# Designing a helical minibinder for a DUF5615 protein

The target is a bacterial DUF5615 domain-containing protein, and the starting design is a 74-residue minibinder with three helices.

Target sequence: MKVLLDETIPEGLAERMSGFNVLVARRMGMVGKSQGAVLREVEDSAFDVVVTADRRMKFPGGNLYPRYGIVVLDILPATEEGYLEQMDRIRSAILGAKPGVVNTVRWPR

Starting design: SRFERIRERLEAAIRRYIRERGLGVTEEEQKRVLREFLRENPDISPEDIDELKTARNILFSRARRELREELAAQ

Structure prediction before any mutation:
Amino acid sequence: MKVLLDETIPEGLAERMSGFNVLVARRMGMVGKSQGAVLREVEDSAFDVVVTADRRMKFPGGNLYPRYGIVVLDILPATEEGYLEQMDRIRSAILGAKPGVVNTVRWPR
Amino acid sequence: SRFERIRERLEAAIRRYIRERGLGVTEEEQKRVLREFLRENPDISPEDIDELKTARNILFSRARRELREELAAQ
Repeated sequence: MKVLLDETIPEGLAERMSGFNVLVARRMGMVGKSQGAVLREVEDSAFDVVVTADRRMKFPGGNLYPRYGIVVLDILPATEEGYLEQMDRIRSAILGAKPGVVNTVRWPR
Repeated sequence: SRFERIRERLEAAIRRYIRERGLGVTEEEQKRVLREFLRENPDISPEDIDELKTARNILFSRARRELREELAAQ
């Protein structure tokens, strides 16, 4: 399963994501690119899942059949440590991700 | 970071290859380009190699898009 951690996700999270093929946008020269440009690369590059902390992330308009899912992290605190504490929830959301579906991981709410 | 520098070097090699080869680069050519890059850079860690293998498709896709846009601007 090929996963992109977008620029909103701390790089250190990737260290706890064994079992996935993870790329980190901050390591791929994607920092500062528009959300549309990033998602275009995702679509063209056979990713299964994009993980973001941007609660407003949506599939680009005009893409009727996206080949990837989106997992939104709405977790407090919104830090590497906060995410690491909730890694089981995050992993489950990634494994359950489906093409064209946005799933939000909320904690503690 | 170390990986970013390695990725930048691979991406430059891919851009050079695409510029000479054109938009029709095959999957087998992509694999060969990566294998040759790894042979030329034997000190790359196994973890970085795995990450480069995962990144191969996106780096080639990016280079093809860049060339396509350049040709369209002519």

All structures and binding effects here are computed, not measured, and may be mistaken.

The binder's helix 3 lies across the target's hydrophobic Leu23, Met28, Met30 and Phe47 and reaches its acidic Glu41 and Asp44. Helix 1 meets the target's Arg27 and Met28. Changes always refer to binder residues, and each variant is compared with the baseline, the best design so far.

## Helix 3 and its surroundings

Does N57G/R62M reduce predicted affinity for the target? Asn57 rests against the target's Ser45. Arg62 forms a salt bridge with the target's Glu41 and hydrogen-bonds to its Met28 backbone, near the like-charged Lys33.

Result: Yes, predicted affinity falls sharply, and no reliable complex emerges. Methionine cannot replace arginine's polar bonds, and glycine may loosen the helix.

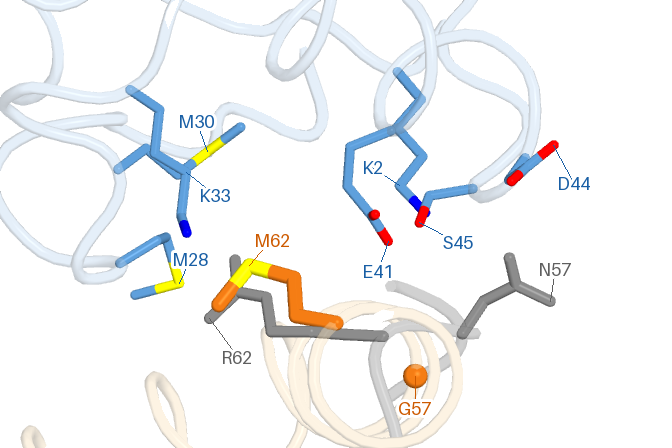
N57G/R62M near target Met28, Glu41 and Ser45, with old side chains gray, new ones orange and target residues blue. Here and below, any dashes link polar atoms that lie close in one sampled model; the text follows the consensus of the predictions, so the two can differ.

Would T54I/N57E/S61N be preferred over the baseline? Thr54 contacts the target's Asn21 and Leu23, Asn57 meets its Ser45, and Ser61 grazes its Asp44 and Ser45.

Result: Yes, it is predicted to bind better and becomes the baseline. Ile54 additionally reaches the target's Lys2, which also forms a salt bridge with Glu57. Asn61 hydrogen-bonds to the target's Ser45 and Asp44 backbone. Any of these additions could contribute.

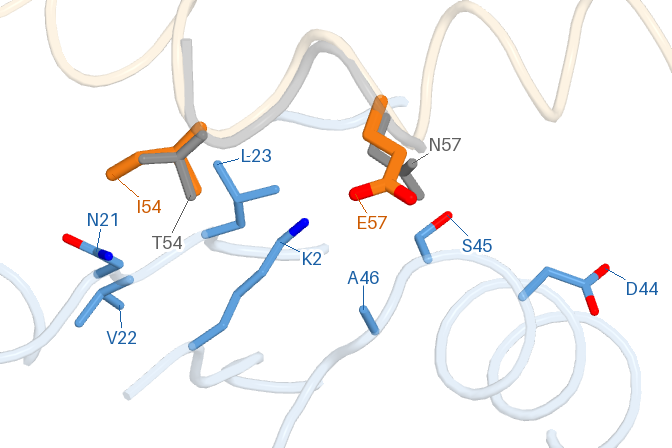
T54I and N57E near target Lys2, Asn21, Leu23 and Ser45.

Is R7F/L59Y/N61Q expected to bind less well than the baseline? Arg7 hydrogen-bonds to the target's Arg27 backbone and, like Leu59, touches its Met28. Asn61 bonds to the target's Asp44 and Ser45.

Result: Yes, much weaker binding is predicted, with no dependable pose. Phenylalanine cannot make the side-chain hydrogen bond, and the other, larger replacements may fit poorly.

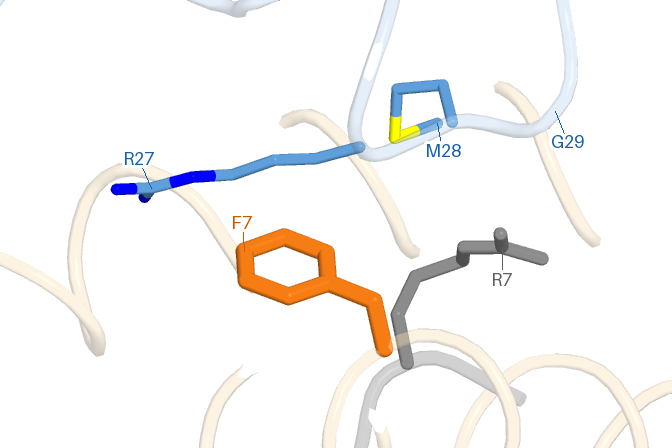
R7F beside target Arg27, Met28 and Gly29.

Does S45P reduce predicted affinity? The binder's own Ser45 lies in a loop without lasting target contact.

Result: No, predicted affinity seems steady, and the baseline stays. Proline also makes no contact, and the loop apparently tolerates its rigidity.

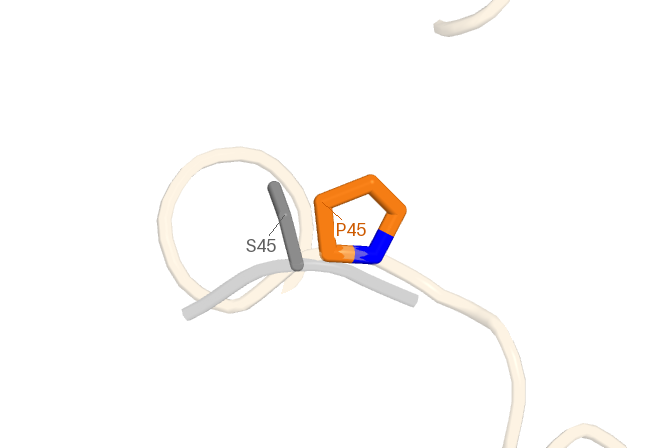
S45P, with no target residue close enough to draw.

Would E57H be preferred over the baseline? Glu57 pairs with the target's Lys2 and leans on its Ser45.

Result: No, the baseline is predicted to bind far better, and the variant finds no convincing pose. Histidine gives up the negative charge, but the starting asparagine managed without one, so the ring's shape may also be unsuitable.

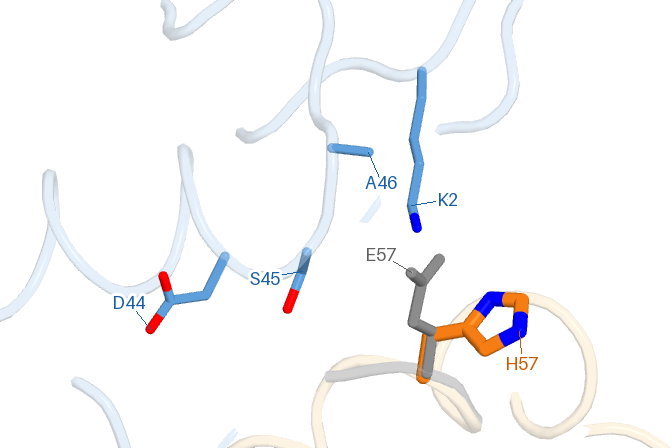
E57H near target Lys2, Asp44, Ser45 and Ala46.

## The interface and its supporting scaffold

Is Q30I expected to bind less well than the baseline? The binder's Gln30, in helix 2, has no regular target partner.

Result: Yes, weaker binding is predicted. Ile30 has no partner either, and Asn61 gains contact with the target's Asp44. The contacts do not explain the decline.

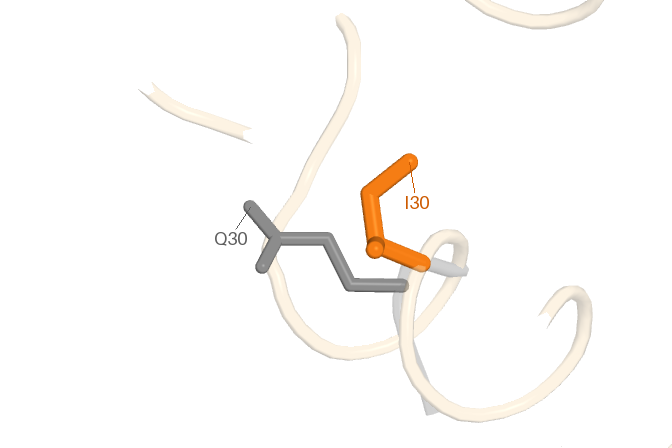
Q30I, with no target residue within drawing range.

Does F3L/E4D/E57G reduce predicted affinity? Phe3 lies against the target's Arg27, Glu4 brushes its Arg26 and Arg27, and Glu57 meets its Lys2 and Ser45.

Result: Yes, predicted affinity drops steeply, leaving no trustworthy pose. Shorter side chains may weaken both helices' contacts, and glycine could destabilize helix 3.

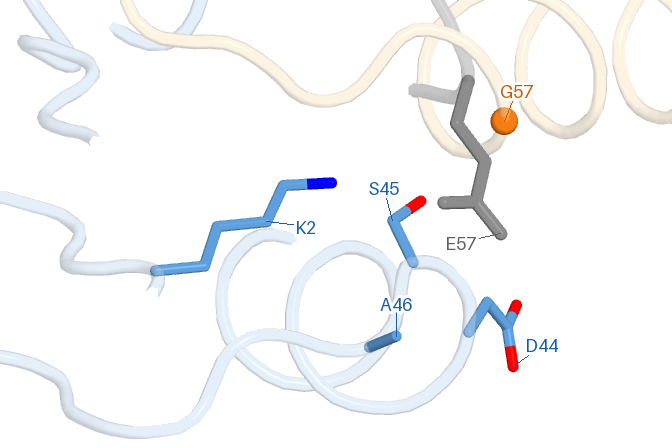
E57G laid onto the earlier design's pose, near target Lys2 and Ser45.

Would V25A/E51Q/E57P be preferred over the baseline? Val25 sits in a loop off the interface, while Glu51 and Glu57 form salt bridges with the target's Arg27 and Lys2, respectively.

Result: No, the baseline is predicted to bind much better, and the variant's placement is uncertain. Both acidic charges disappear, and proline, lacking a backbone NH, probably disturbs the helix.

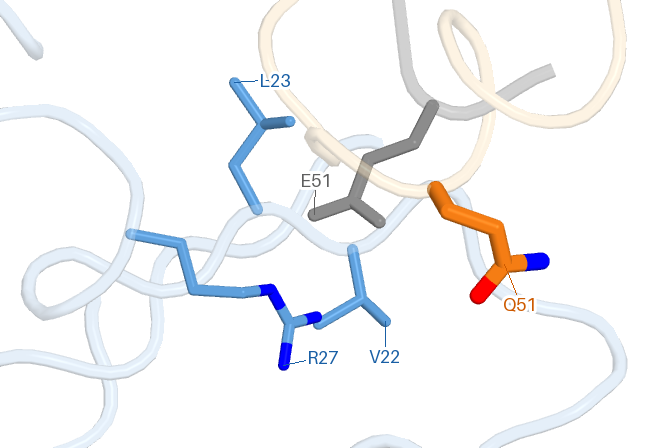
E51Q laid onto the earlier design's pose, near target Val22, Leu23 and Arg27.

Is L34V/I49Q expected to bind less well than the baseline? Neither Leu34 in helix 2 nor Ile49 in helix 3 consistently touches the target.

Result: No, better binding is expected, and this becomes the baseline. Both new residues stay off the interface, but the binder's Asp48 gains a salt bridge with the target's Arg27, perhaps through a small structural adjustment. Glu57 retains its Ser45 contact, though its bridge to Lys2 is no longer evident.

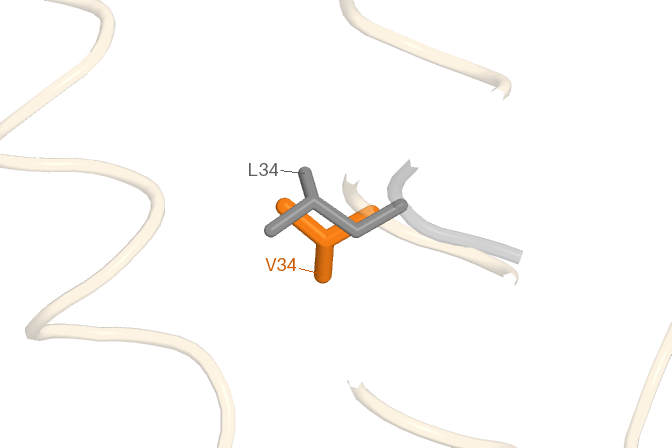
L34V, with no target residue near enough to show.

## Contacts along helices 1 and 3

Does E4A/I54T/E57P reduce predicted affinity? Glu4 touches the target's Arg27, Ile54 its Asn21 and Leu23, and Glu57 its Ser45.

Result: Yes, predicted affinity decreases greatly. Ala4 loses contact, Thr54 keeps only Leu23, and Pro57 just skims the target's Lys2 and Ser45. Reduced packing and a proline-strained helix are plausible causes.

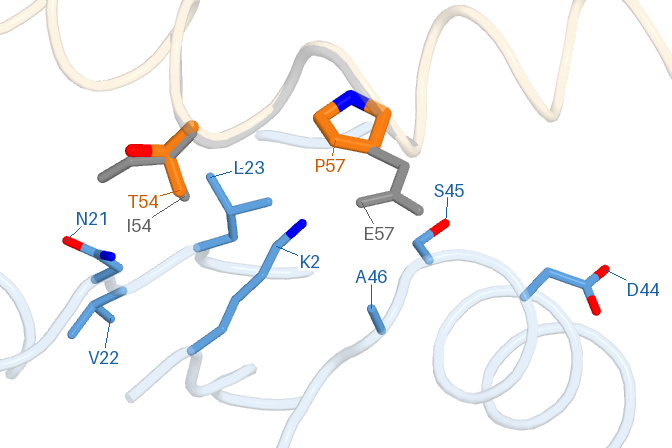
I54T and E57P near target Lys2, Asn21, Leu23 and Ser45.

Would E57M/R62A be preferred over the baseline? Glu57 contacts the target's Ser45, and Arg62 bonds to its Glu41 and Met28 backbone.

Result: No, the baseline is predicted to bind far better. Met57 touches the target's Ser45 and Ala46, but Ala62 reaches nothing, and contacts shift at Phe3, Glu4 and Ile58. Added hydrophobic contact may be a poor trade for arginine's bonds.

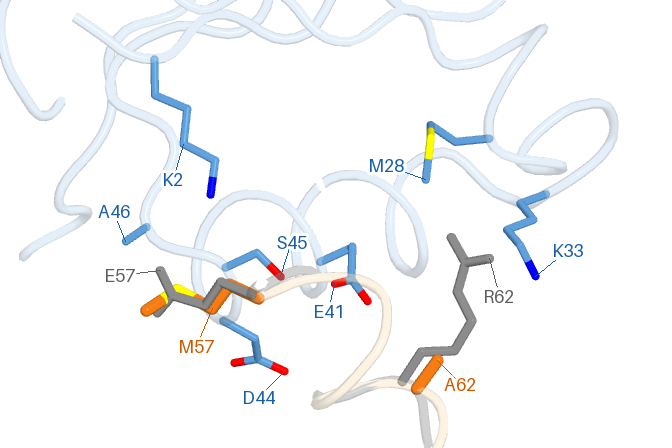
E57M/R62A near target Met28, Glu41, Ser45 and Ala46.

Is F3Y/I58T/R65E expected to bind less well than the baseline? Phe3 meets the target's Arg27, and Ile58 nestles among its Met30, Glu41, Ser45 and Phe47. Arg65 bridges to its Glu41 and Asp44, near Arg40.

Result: Yes, far weaker binding is predicted. Tyr3 keeps Arg27, while Thr58 touches the target's Met28 and hydrogen-bonds to its Ser45 but loses Met30 and Phe47. Glu65 disengages. Poorer hydrophobic filling and charge repulsion could both contribute.

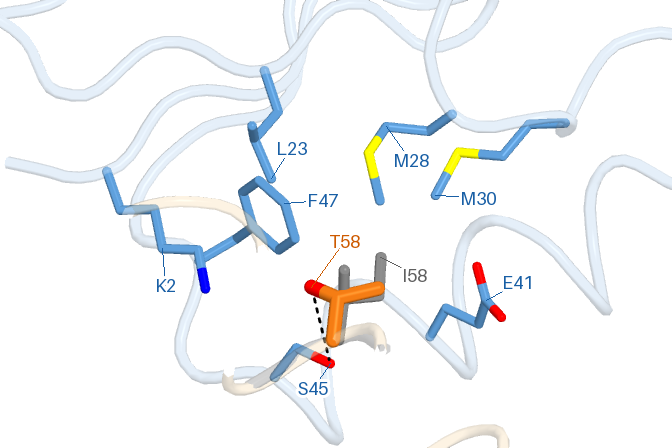
I58T among target Met28, Met30, Ser45 and Phe47.

Does F3Y/E4I/R65K reduce predicted affinity? Phe3 and Glu4 contact the target's Arg27, and Arg65 pairs with its Glu41 and Asp44.

Result: Yes, predicted affinity is much lower, without a settled pose. Lysine keeps the charge but may span two acids less well than arginine's broad tip. The helix 1 changes could equally be responsible.

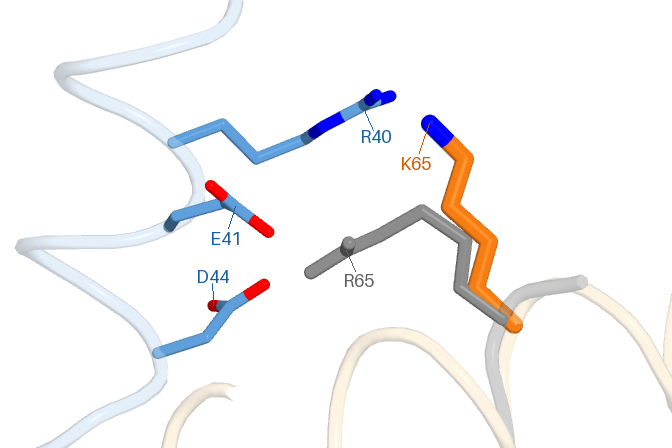
R65K laid onto the earlier design's pose, near target Arg40, Glu41 and Asp44.

Would F3Y/R62E be preferred over the baseline? Phe3 adjoins the target's Arg27, and Arg62 links its Glu41 and Met28 backbone.

Result: No, the baseline is predicted to bind much better, and no credible complex forms. Glutamate would probably repel Glu41 and cannot donate the backbone hydrogen bond. Tyrosine's share remains unknown.

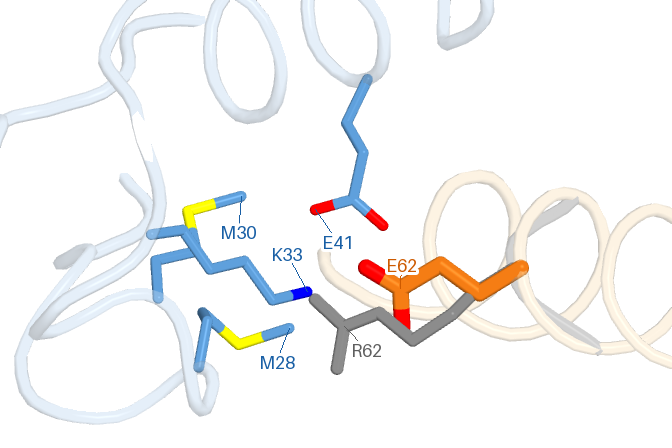
R62E laid onto the earlier design's pose, near target Met28, Lys33 and Glu41.

Is I58L expected to bind less well than the baseline? Ile58 touches the target's Met30, Glu41, Ser45 and Phe47.

Result: No, better binding is expected, making this the baseline. Leu58 contacts only the hydrophobic Met30 and Phe47. Phe3 and Glu51 gain contact with the target's Met28, while Leu59 loses it and Glu4 leaves Arg27. Leucine branches farther from the backbone, which may suit both this patch and the helix.

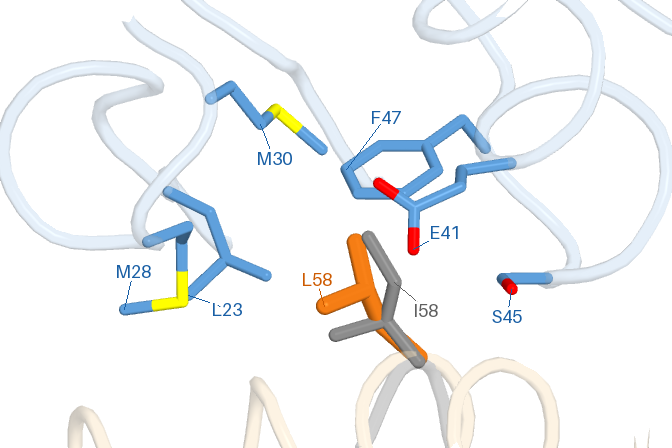
I58L among target Leu23, Met28, Met30 and Phe47.

Does E51K/A55V reduce predicted affinity? Glu51 forms a salt bridge with the target's Arg27 and touches its Met28. Ala55 fits against its Leu23 and Met28.

Result: Yes, predicted affinity falls heavily, and the pose becomes unreliable. Lysine likely repels Arg27, and valine may crowd a tight space.

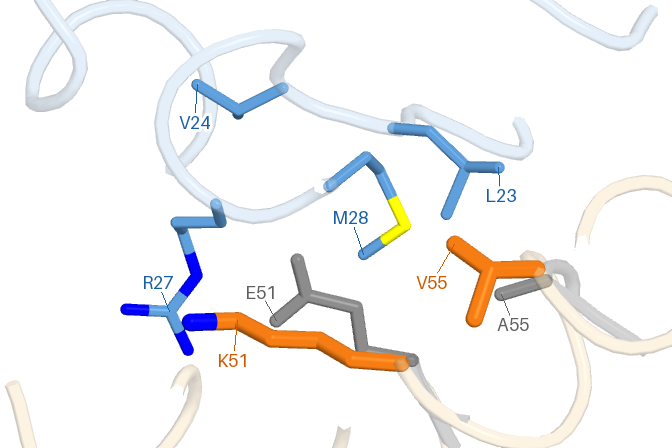
E51K/A55V laid onto the earlier design's pose, near target Leu23, Arg27 and Met28.

## Around the binding face

Would E8K/E66Q/L67R be preferred over the baseline? Glu8 in helix 1 and Glu66 and Leu67 in helix 3 lack persistent target contacts.

Result: No, neither design is predicted to bind appreciably better, so the baseline stays. The replacements also remain clear of the target, probably explaining why their charges matter little.

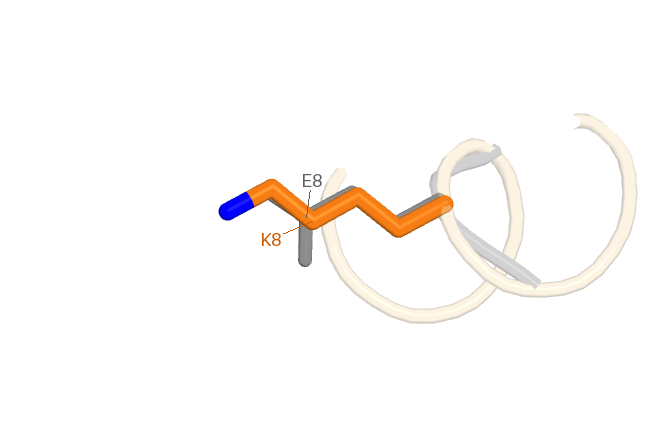
E8K, with no target residue close enough to appear.

Is R35E/S45P expected to bind less well than the baseline? The binder's Arg35 in helix 2 and Ser45 in the loop both lie off the interface.

Result: No, comparable binding is expected, and the baseline is kept. Neither replacement engages the target, consistent with the earlier tolerance of this proline.

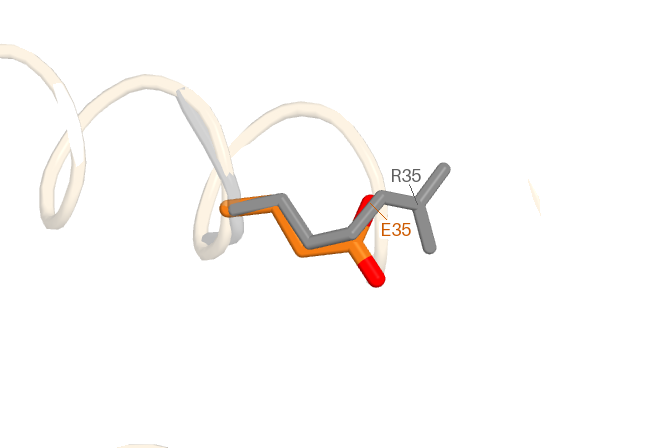
R35E, with no target residue in drawing range.

## What this target wants

The best design carries L34V/I49Q/T54I/N57E/I58L/S61N and is predicted to bind far better than the starting design.

Final sequence: SRFERIRERLEAAIRRYIRERGLGVTEEEQKRVVREFLRENPDISPEDQDELKIARELLFNRARRELREELAAQ

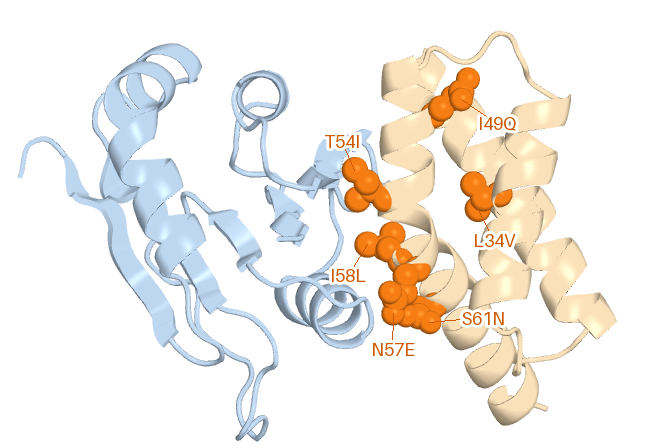
The whole final complex, with the target pale blue, the binder pale orange and side chains that differ from the start as orange spheres.

The predictions favor a hydrophobic center on helix 3: Ile54 against the target's Asn21 and Leu23, a small Ala55 against Leu23 and Met28, and Leu58 against Met30 and Phe47.

Around it, they favor complementary polar groups. The binder's acidic Asp48 and Glu51 pair with the target's Arg27, while Arg62 and Arg65 serve its Glu41 and Asp44 patch, with Arg62 also bonding to the Met28 backbone. The binder's Glu57 and Asn61 meet the target's Ser45, and Asn61 bonds to its Asp44 backbone too. From helix 1, aromatic Phe3 and hydrogen-bonding Arg7 hold the target's Arg27 and Met28.

They disfavor histidine at binder position 57 and isoleucine at 30. Glycine or proline at 57, loss of Arg62, threonine at 58 and reversed charges at 51 or 65 also look best avoided, although these appear only in combination with other changes. Several positions off the interface tolerate substitution, but others shift predicted binding without touching the target.